The problem at this site is one of mixed chemistry. The target presents strand residues whose backbone groups can pair with a neighboring chain, small greasy side chains such as valine and leucine, and loops rich in polar and acidic groups. A binder has to satisfy the polar groups it covers, bury the greasy ones, and do both across a surface with few deep features to grip.

The target is a DUF583-containing protein from Desulfobacterales; this family is better known as the bactofilins, bacterial proteins that assemble into filaments. Structures and binding effects alike are computed here, and no experiment has yet tested them.

The target chain, which may be one domain of the protein, reads: MAKKTQPLSIIDQGLIIRGNIECDGELIIKGQVFGNIKAETLVIADTGIVESDCEVKNIIIGGDYNGNLTANGIMKILSTGKCSGKVLCQDMVVENGSTLNASVDCSLTD

The binder is a nanobody, a single antibody domain that reaches its target mainly through three loops, CDR1 to CDR3. Its residues are numbered sequentially along the chain, not by an antibody scheme. The starting design reads: DVQLVESGGGLVQPGGSLRLSCAASESFIRGKMMAWYRQGPGEQRELVAVISADGGTAYADSVKGRFTISRDNAKNMVYLLMSNLRPEDTAVYYCNRGLRYPWGQGTQVTVSS

In the starting model, the binder's CDR2 lies along the target's Val93 to Leu100. Ser52 packs against Val93 and its side chain hydrogen-bonds to the backbone of Val94, Val50 packs on Val94 and Leu100, and the backbone of Tyr59 pairs with that of Leu100. The binder's CDR3 runs beside target residues Asp105 to Ser107, with Arg97 and Arg100 supplying polar contacts. In CDR1, the backbone of Met33 hydrogen-bonds to Asp91 while its side chain packs on Met92 and Cys106. Each mutant below is compared with the running best, which at first is this starting design.

The first mutant carries the swap Gly98 to Arg in the binder's CDR3. Gly98 has no side chain and only grazes the target's Asp105, Cys106 and Ser107. The mutant ranks far lower, and the running best stands. The model gives no trustworthy placement for Arg98, so contacts cannot explain the drop; a long side chain may simply crowd the loop in this background.

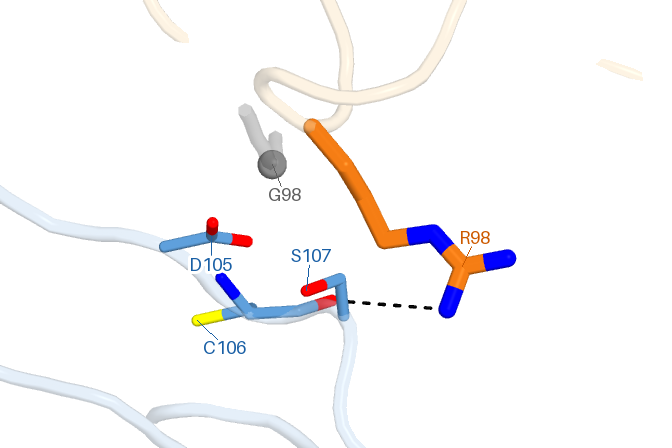
Close-up of the binder swap Gly98 to Arg, with the old side chain in gray, the new one in orange and the target's Asp105, Cys106 and Ser107 in blue. The close-ups each come from a single predicted structure, whose polar contacts are dashed; a bond that most other predictions lack is treated as absent in the text.

Next to it in CDR3, Arg97 is swapped to Gln. Arg97 pairs backbone to backbone with the target's Cys106, and its side chain also hydrogen-bonds to the backbone of that residue. Predicted binding is strongly reduced, so Arg97 stays. No reliable pose emerges for Gln97. Gln is polar but shorter than Arg and uncharged, and that loss of reach and charge is a likely reason.

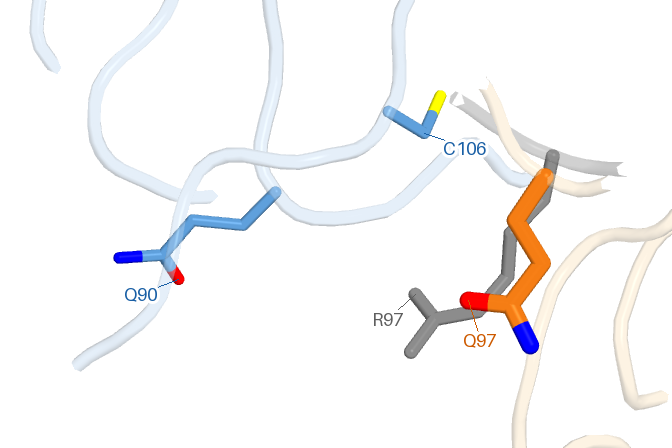
Close-up of the binder swap Arg97 to Gln, laid onto the earlier design's pose, with the target's Gln90 and Cys106.

Two swaps then come together: Tyr59 to Glu in CDR2 and Arg100 to Leu in CDR3. Tyr59 meets the target through backbone pairing with Leu100, whereas Arg100 hydrogen-bonds to Ser107, both to its backbone and beyond it, and packs on the same residue. The pair is computed to be highly unfavorable and is dropped. With neither new residue confidently placed, the damage cannot be divided between them, though leucine plainly cannot replace the hydrogen bonds of Arg100.

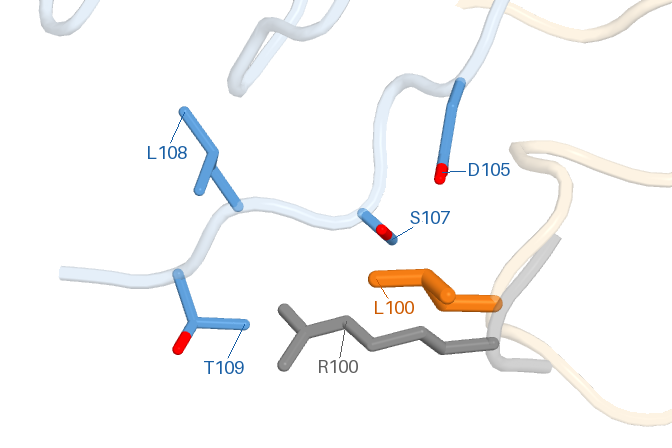
Close-up of the binder swap Arg100 to Leu, laid onto the earlier design's pose, with the target's Asp105, Ser107, Leu108 and Thr109.

Another double mutant joins Arg30 to Ile in CDR1 with Tyr101 to Ile in CDR3. Arg30 has no steady contact with the target, while Tyr101 packs on the target's Ser107. This mutant also ranks far lower, leaving the running best unchanged. Neither isoleucine has a dependable modeled position. The loss of the aromatic ring at 101 may contribute, but the swap at 30 is not separated from it.

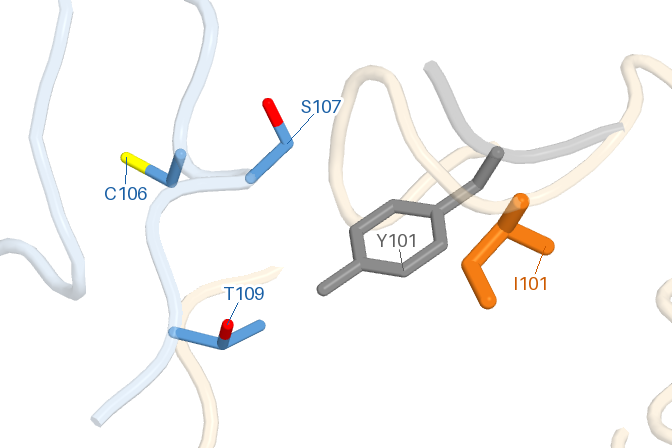
Close-up of the binder swap Tyr101 to Ile, laid onto the earlier design's pose, with the target's Cys106, Ser107 and Thr109.

Tyr101 is next swapped alone, to Lys, putting a flexible charged chain where the ring had packed on the target's Ser107. Predicted binding is reduced, a plain loss rather than a drastic one, and Tyr101 is kept. Lys101 makes no steady contact with the target. The neighboring Leu99 gains backbone pairing with the target's Val104 and packs on it, but this does not rescue the mutant. The likely cost is the missing aromatic contact.

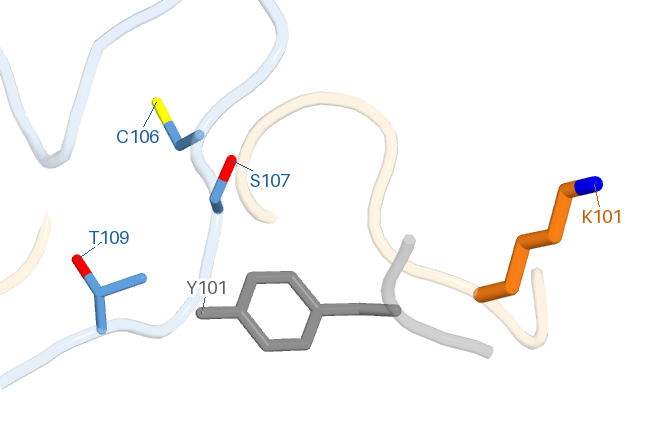
Close-up of the binder swap Tyr101 to Lys, with the target's Cys106, Ser107 and Thr109.

In CDR2, the swap Ser52 to Arg replaces a small polar residue with a long charged one. Ser52 packs on the target's Val93 and hydrogen-bonds through its side chain to the backbone of Val94. The mutant is computed to be highly unfavorable, so Ser52 remains. The model does not settle on a credible pose for Arg52. Size is the probable difficulty, since Arg can also form hydrogen bonds but needs far more room.

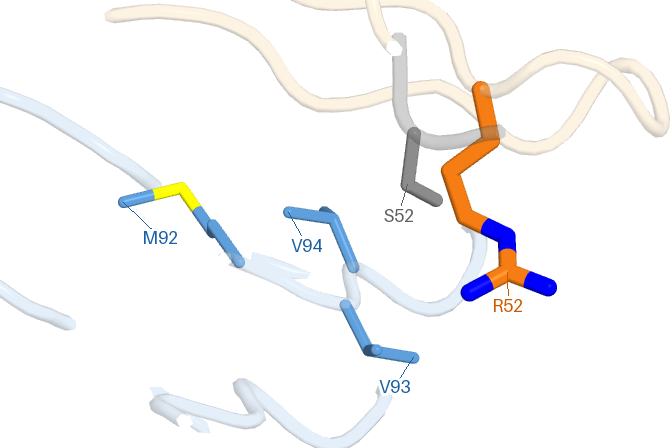
Close-up of the binder swap Ser52 to Arg, with the target's Met92, Val93 and Val94.

The same serine is then changed to Ile, together with Gly98 to Glu in CDR3. The serine's contacts with Val93 and Val94 are as before, and Gly98 still only skims Asp105, Cys106 and Ser107 of the target. Predicted binding falls sharply, and neither swap is carried forward. Both new side chains lack a trusted position. A negative Glu beside the target's Asp105 invites repulsion, but the two effects cannot be told apart.

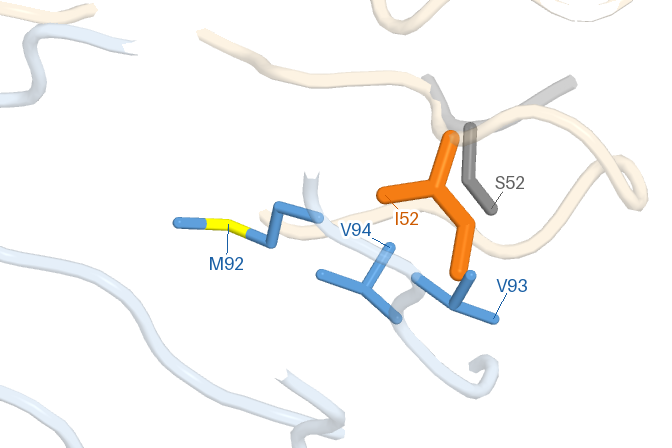
Close-up of the binder swap Ser52 to Ile, laid onto the earlier design's pose, with the target's Met92, Val93 and Val94.

Asp54, also in CDR2, is swapped to Tyr. The original aspartate sits at the margin of the interface and comes only lightly near the target's Val93 and Val94. The mutant ranks far lower and is set aside. Tyr54 finds no steady contact of its own, and Ser52 loses its packing on the target's Val93. A bulky ring here may disturb the neighboring serine.

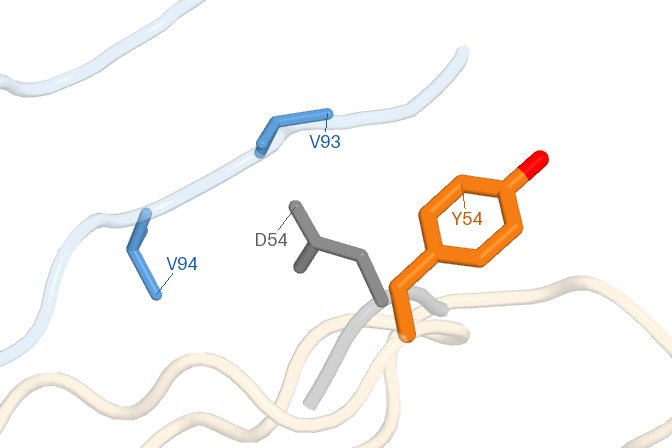
Close-up of the binder swap Asp54 to Tyr, with the target's Val93 and Val94.

A double mutant combines Ser52 to Gly with Asp54 to His. The first swap removes the side chain that packs on Val93 and bonds to the backbone of Val94; the second changes the residue that lies loosely beside the same two target valines. The combination is strongly unfavorable by prediction, and both original residues stay. No confident contacts are available for either replacement. Glycine has no side chain to make the serine's hydrogen bond, though the share owed to His54 is unknown.

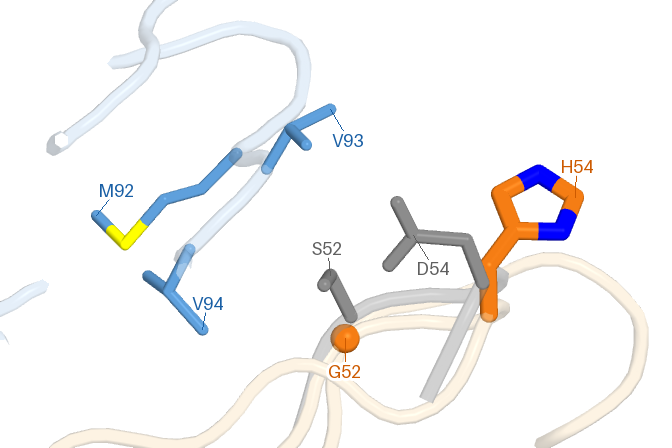
Close-up of the binder swaps Ser52 to Gly and Asp54 to His, with the target's Met92, Val93 and Val94.

Asp54 is tried once more on its own, now as Phe, a ring without a hydroxyl group. The residue it replaces makes only slight contact with the target's Val93 and Val94. The result is another large drop in rank, with the running best retained. Phe54 gains no steady target contact, and Ser52 again loses its packing on Val93. The shared feature with Tyr54 is aromatic bulk, which is the likelier culprit than the hydroxyl.

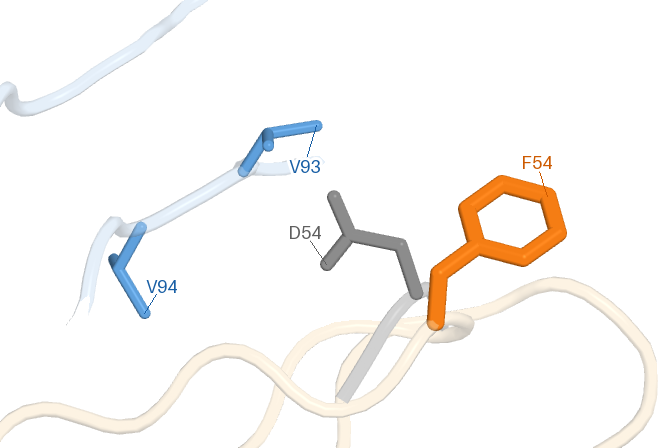
Close-up of the binder swap Asp54 to Phe, with the target's Val93 and Val94.

In CDR1, Met33 is swapped to Leu, another greasy residue but a branched one. Met33 hydrogen-bonds to Asp91 through its backbone and packs on Met92 and Cys106 of the target. Predicted binding is far weaker, and the methionine is retained. Leu33 keeps the backbone bond and the packing on Met92 but loses Cys106, while Arg100 gains a salt bridge with the target's Asp105. Leucine's shorter reach may explain the lost packing; the size of the drop is not accounted for by these contacts.

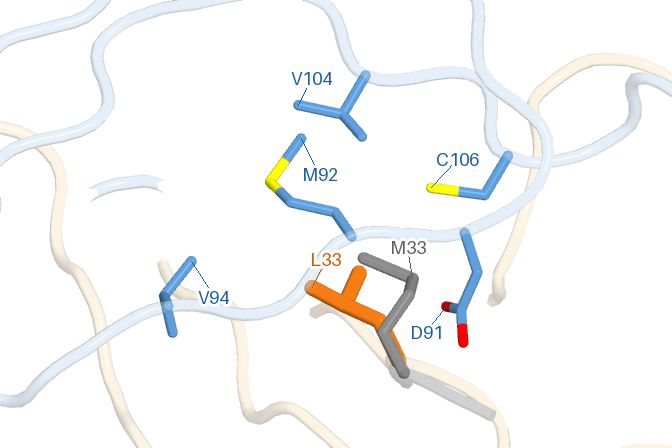
Close-up of the binder swap Met33 to Leu, with the target's Asp91, Met92, Val94, Val104 and Cys106.

Back in CDR2, Tyr59 is swapped to Phe, which removes only the hydroxyl group. The contact that matters on the target side is the backbone pairing of residue 59 with Leu100. The mutant ranks higher and becomes the running best, so Phe59 is carried forward. The pairing with Leu100 is unchanged, and the modeled contacts therefore do not explain the gain. One modest inference is that the hydroxyl, having no partner on the target, is dispensable.

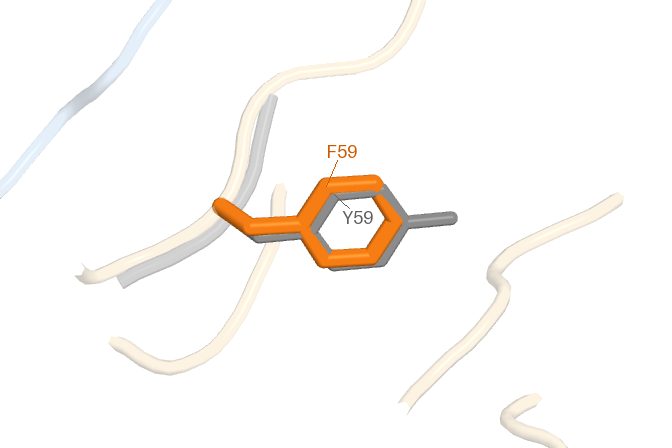
Close-up of the binder swap Tyr59 to Phe, where no target residue is close enough to be drawn.

With Phe59 in place, Ser52 to Ala is paired with Ala58 to Pro. Ser52 still has its contacts with the target's Val93 and Val94, and Ala58 packs on Val94 and Ser98. The double mutant ranks far lower, and neither swap is kept. The pose is too uncertain to read new contacts from. Alanine is small enough for position 52 but cannot form the serine's side-chain hydrogen bond; how much the proline adds to the loss remains open.

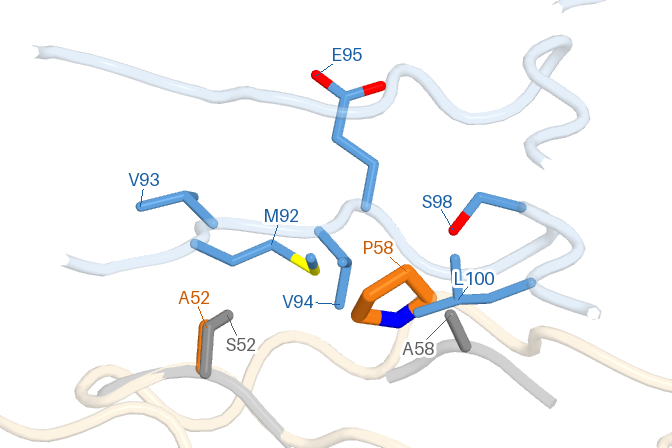
Close-up of the binder swaps Ser52 to Ala and Ala58 to Pro, laid onto the earlier design's pose, with the target's Met92, Val93, Val94, Glu95, Ser98 and Leu100.

Gly98 to Arg now returns, this time alongside Phe59. As before, the glycine brushes against the target's Asp105, Cys106 and Ser107 without a firm contact. Predicted binding is reduced, and the glycine stays for now. Here Arg98 does find a confident place: it packs on Ser107 and Asp110 and forms a salt bridge with Asp110. Arg100 gains a salt bridge with Asp105, Leu47 packs on Ala102, and Leu99 packs on Val104. Against this, Ser52 loses its hydrogen bond to the backbone of Val94 and Tyr101 its packing on Ser107. The new charge pairs may not repay those losses.

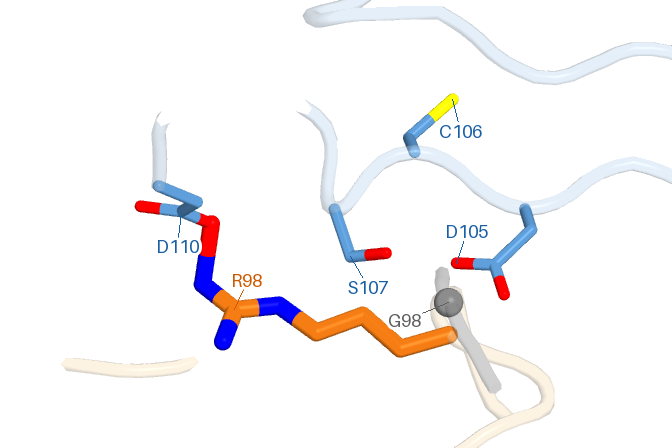
Close-up of the binder swap Gly98 to Arg beside Phe59, with the target's Asp105, Cys106, Ser107 and Asp110.

Two neighbors in CDR3 change together in the next mutant, Arg97 to Asn and Gly98 to His. Arg97 holds the target's Cys106 through backbone pairing and a side-chain hydrogen bond to its backbone, while Gly98 contributes little direct contact. The mutant is computed to be highly unfavorable, and both swaps are discarded. Neither side chain is placed with confidence. Asn, like Gln, is shorter than Arg and carries no charge, which may matter here, but His98 could share the blame.

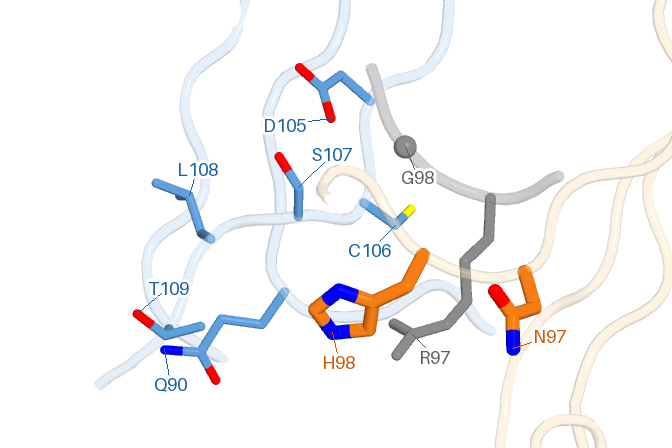
Close-up of the binder swaps Arg97 to Asn and Gly98 to His, laid onto the earlier design's pose, with the target's Gln90, Asp105, Cys106, Ser107, Leu108 and Thr109.

In CDR2, Ala58 is swapped to Gly, which trims away the methyl group that packs on the target's Val94 and Ser98. The mutant ranks higher, and Gly58 joins Phe59 in the running best. Gly58 itself only lightly approaches Val94, Ser98 and Leu100, and Val50 loses its packing on Leu100. In exchange, Phe59 gains backbone pairing with the target's Ser98. The smaller residue may let the two backbones come together more easily.

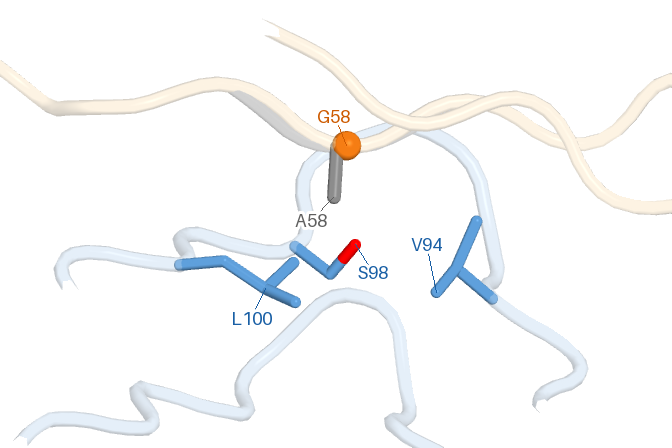
Close-up of the binder swap Ala58 to Gly, with the target's Val94, Ser98 and Leu100.

Gly56, in the same loop, is swapped to Leu. The glycine makes only faint contact with the target's Val94 and Asn96. Predicted binding is greatly reduced, so Gly56 is kept. Leu56 has no dependable pose. A bulky greasy side chain is probably a poor fit where the loop passes so close to the target, and the polar Asn96 offers it little.

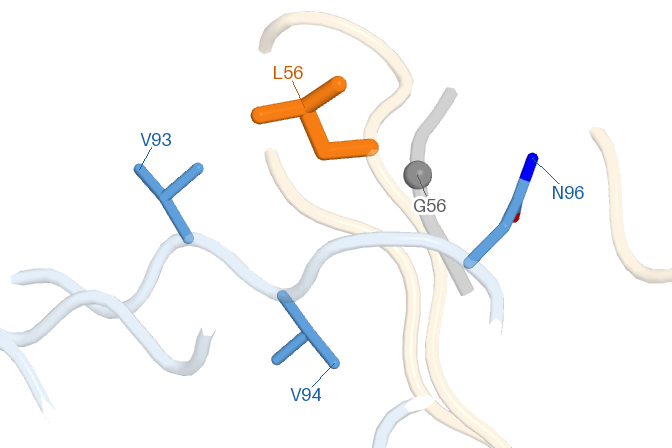
Close-up of the binder swap Gly56 to Leu, with the target's Val93, Val94 and Asn96.

The next mutant joins Thr57 to Gln in CDR2 with Gly98 to Arg in CDR3. Thr57 hydrogen-bonds through its backbone to the target's Asn96 and Ser98 and makes a further hydrogen bond to Asn96; Gly98 again has only loose contact with Asp105, Cys106 and Ser107. Together the swaps are computed to be favorable, and both enter the running best. Gln57 keeps only the backbone bond to Asn96. Arg98 packs on Ser107 and forms a salt bridge with Asp110, Asp61 gains a salt bridge with the target's Lys82, Val50 packs on Leu100 again, and Leu47 packs on Ala102. Leu99 loses its backbone bond to Asp105, and Tyr101 its packing on Ser107. Added charge pairing is a plausible source of the gain, but Gln57 is never tested alone, and Arg98 without it ranked lower in a background that still had Ala58. The credit belongs to the combination.

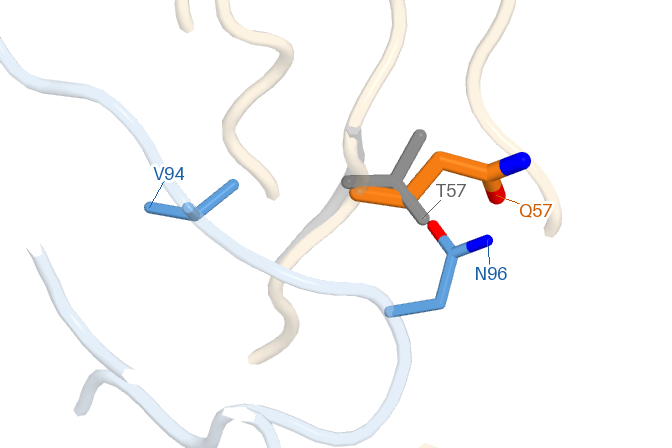
Close-up of the binder swap Thr57 to Gln, with the target's Val94 and Asn96.

On this background, Gly58 to His is combined with Arg100 to Tyr. Gly58 lies lightly against the target's Val94, Ser98 and Leu100, while Arg100 forms a salt bridge with Asp105 and a hydrogen bond to Ser107. The double mutant ranks far lower, and the running best is unchanged. Neither new residue has a trustworthy position. Tyrosine cannot supply the positive charge that faces Asp105, although the bulk of His58 may be just as costly.

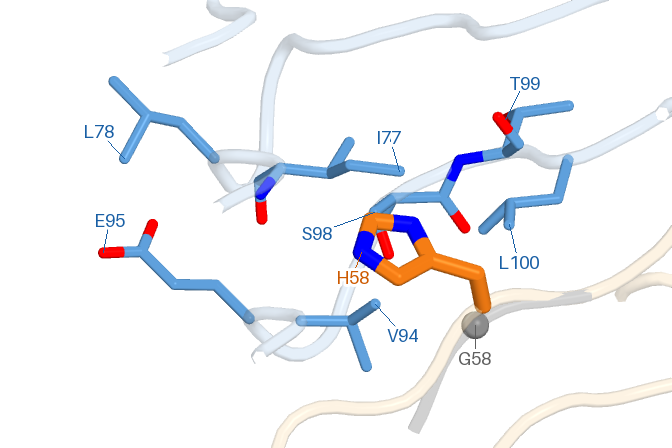
Close-up of the binder swap Gly58 to His, laid onto the earlier design's pose, with the target's Ile77, Leu78, Val94, Glu95, Ser98, Thr99 and Leu100.

The overall best design therefore carries four swaps, Thr57 to Gln, Ala58 to Gly, Tyr59 to Phe and Gly98 to Arg, and it ranks far higher than the starting design, with a confidently predicted interface. Its sequence reads: DVQLVESGGGLVQPGGSLRLSCAASESFIRGKMMAWYRQGPGEQRELVAVISADGGQGFADSVKGRFTISRDNAKNMVYLLMSNLRPEDTAVYYCNRRLRYPWGQGTQVTVSS

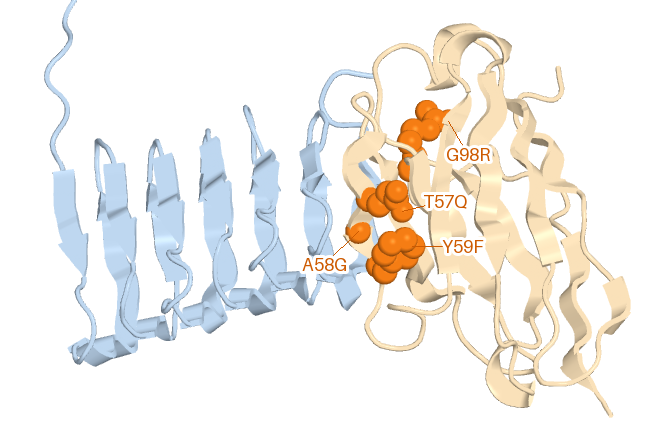
The whole final complex, with the target in pale blue, the binder in pale orange and the side chains that differ from the starting design as orange spheres.

Taken together, the predictions favor a binder that lays its CDR2 backbone along the target's Asn96 to Leu100 and brings positive charge to the acidic end near Asp105 and Asp110. At position 59 the backbone does the pairing, with Ser98 and Leu100 in the final model, and Phe serves better than Tyr. Position 58 favors the smallest residue, Gly over Ala; Pro and His appear only in losing pairs, so their own costs are uncertain. Position 52 wants a side chain that is both small and polar, to pack on Val93 and reach the backbone of Val94. Arg fails there alone, while Ile, Gly and Ala fail only in company.

Around this strand, bulk is best avoided: Leu at 56 and an aromatic ring at 54 each bring a large predicted loss. Met33 is worth keeping, since even the similar Leu is strongly disfavored.

In CDR3, Arg97 is the clearest requirement. Its backbone and side chain both hold Cys106, the final model adds a salt bridge with Asp110, and the swap to Gln alone is heavily penalized. Arg100 likely matters for its charge opposite Asp105 and its bond to Ser107, though it was only ever replaced alongside another residue. Position 98 depends on context: Arg is unfavorable in two earlier backgrounds and favorable only together with Gln57 once Gly58 is present. Tyr101 is better left aromatic than turned into Lys, even though its packing on Ser107 is absent from the final model. The safest course for further design is to protect the backbone pairing and the arginines, keep CDR2 slim where it meets the target, and test paired swaps singly before trusting either one.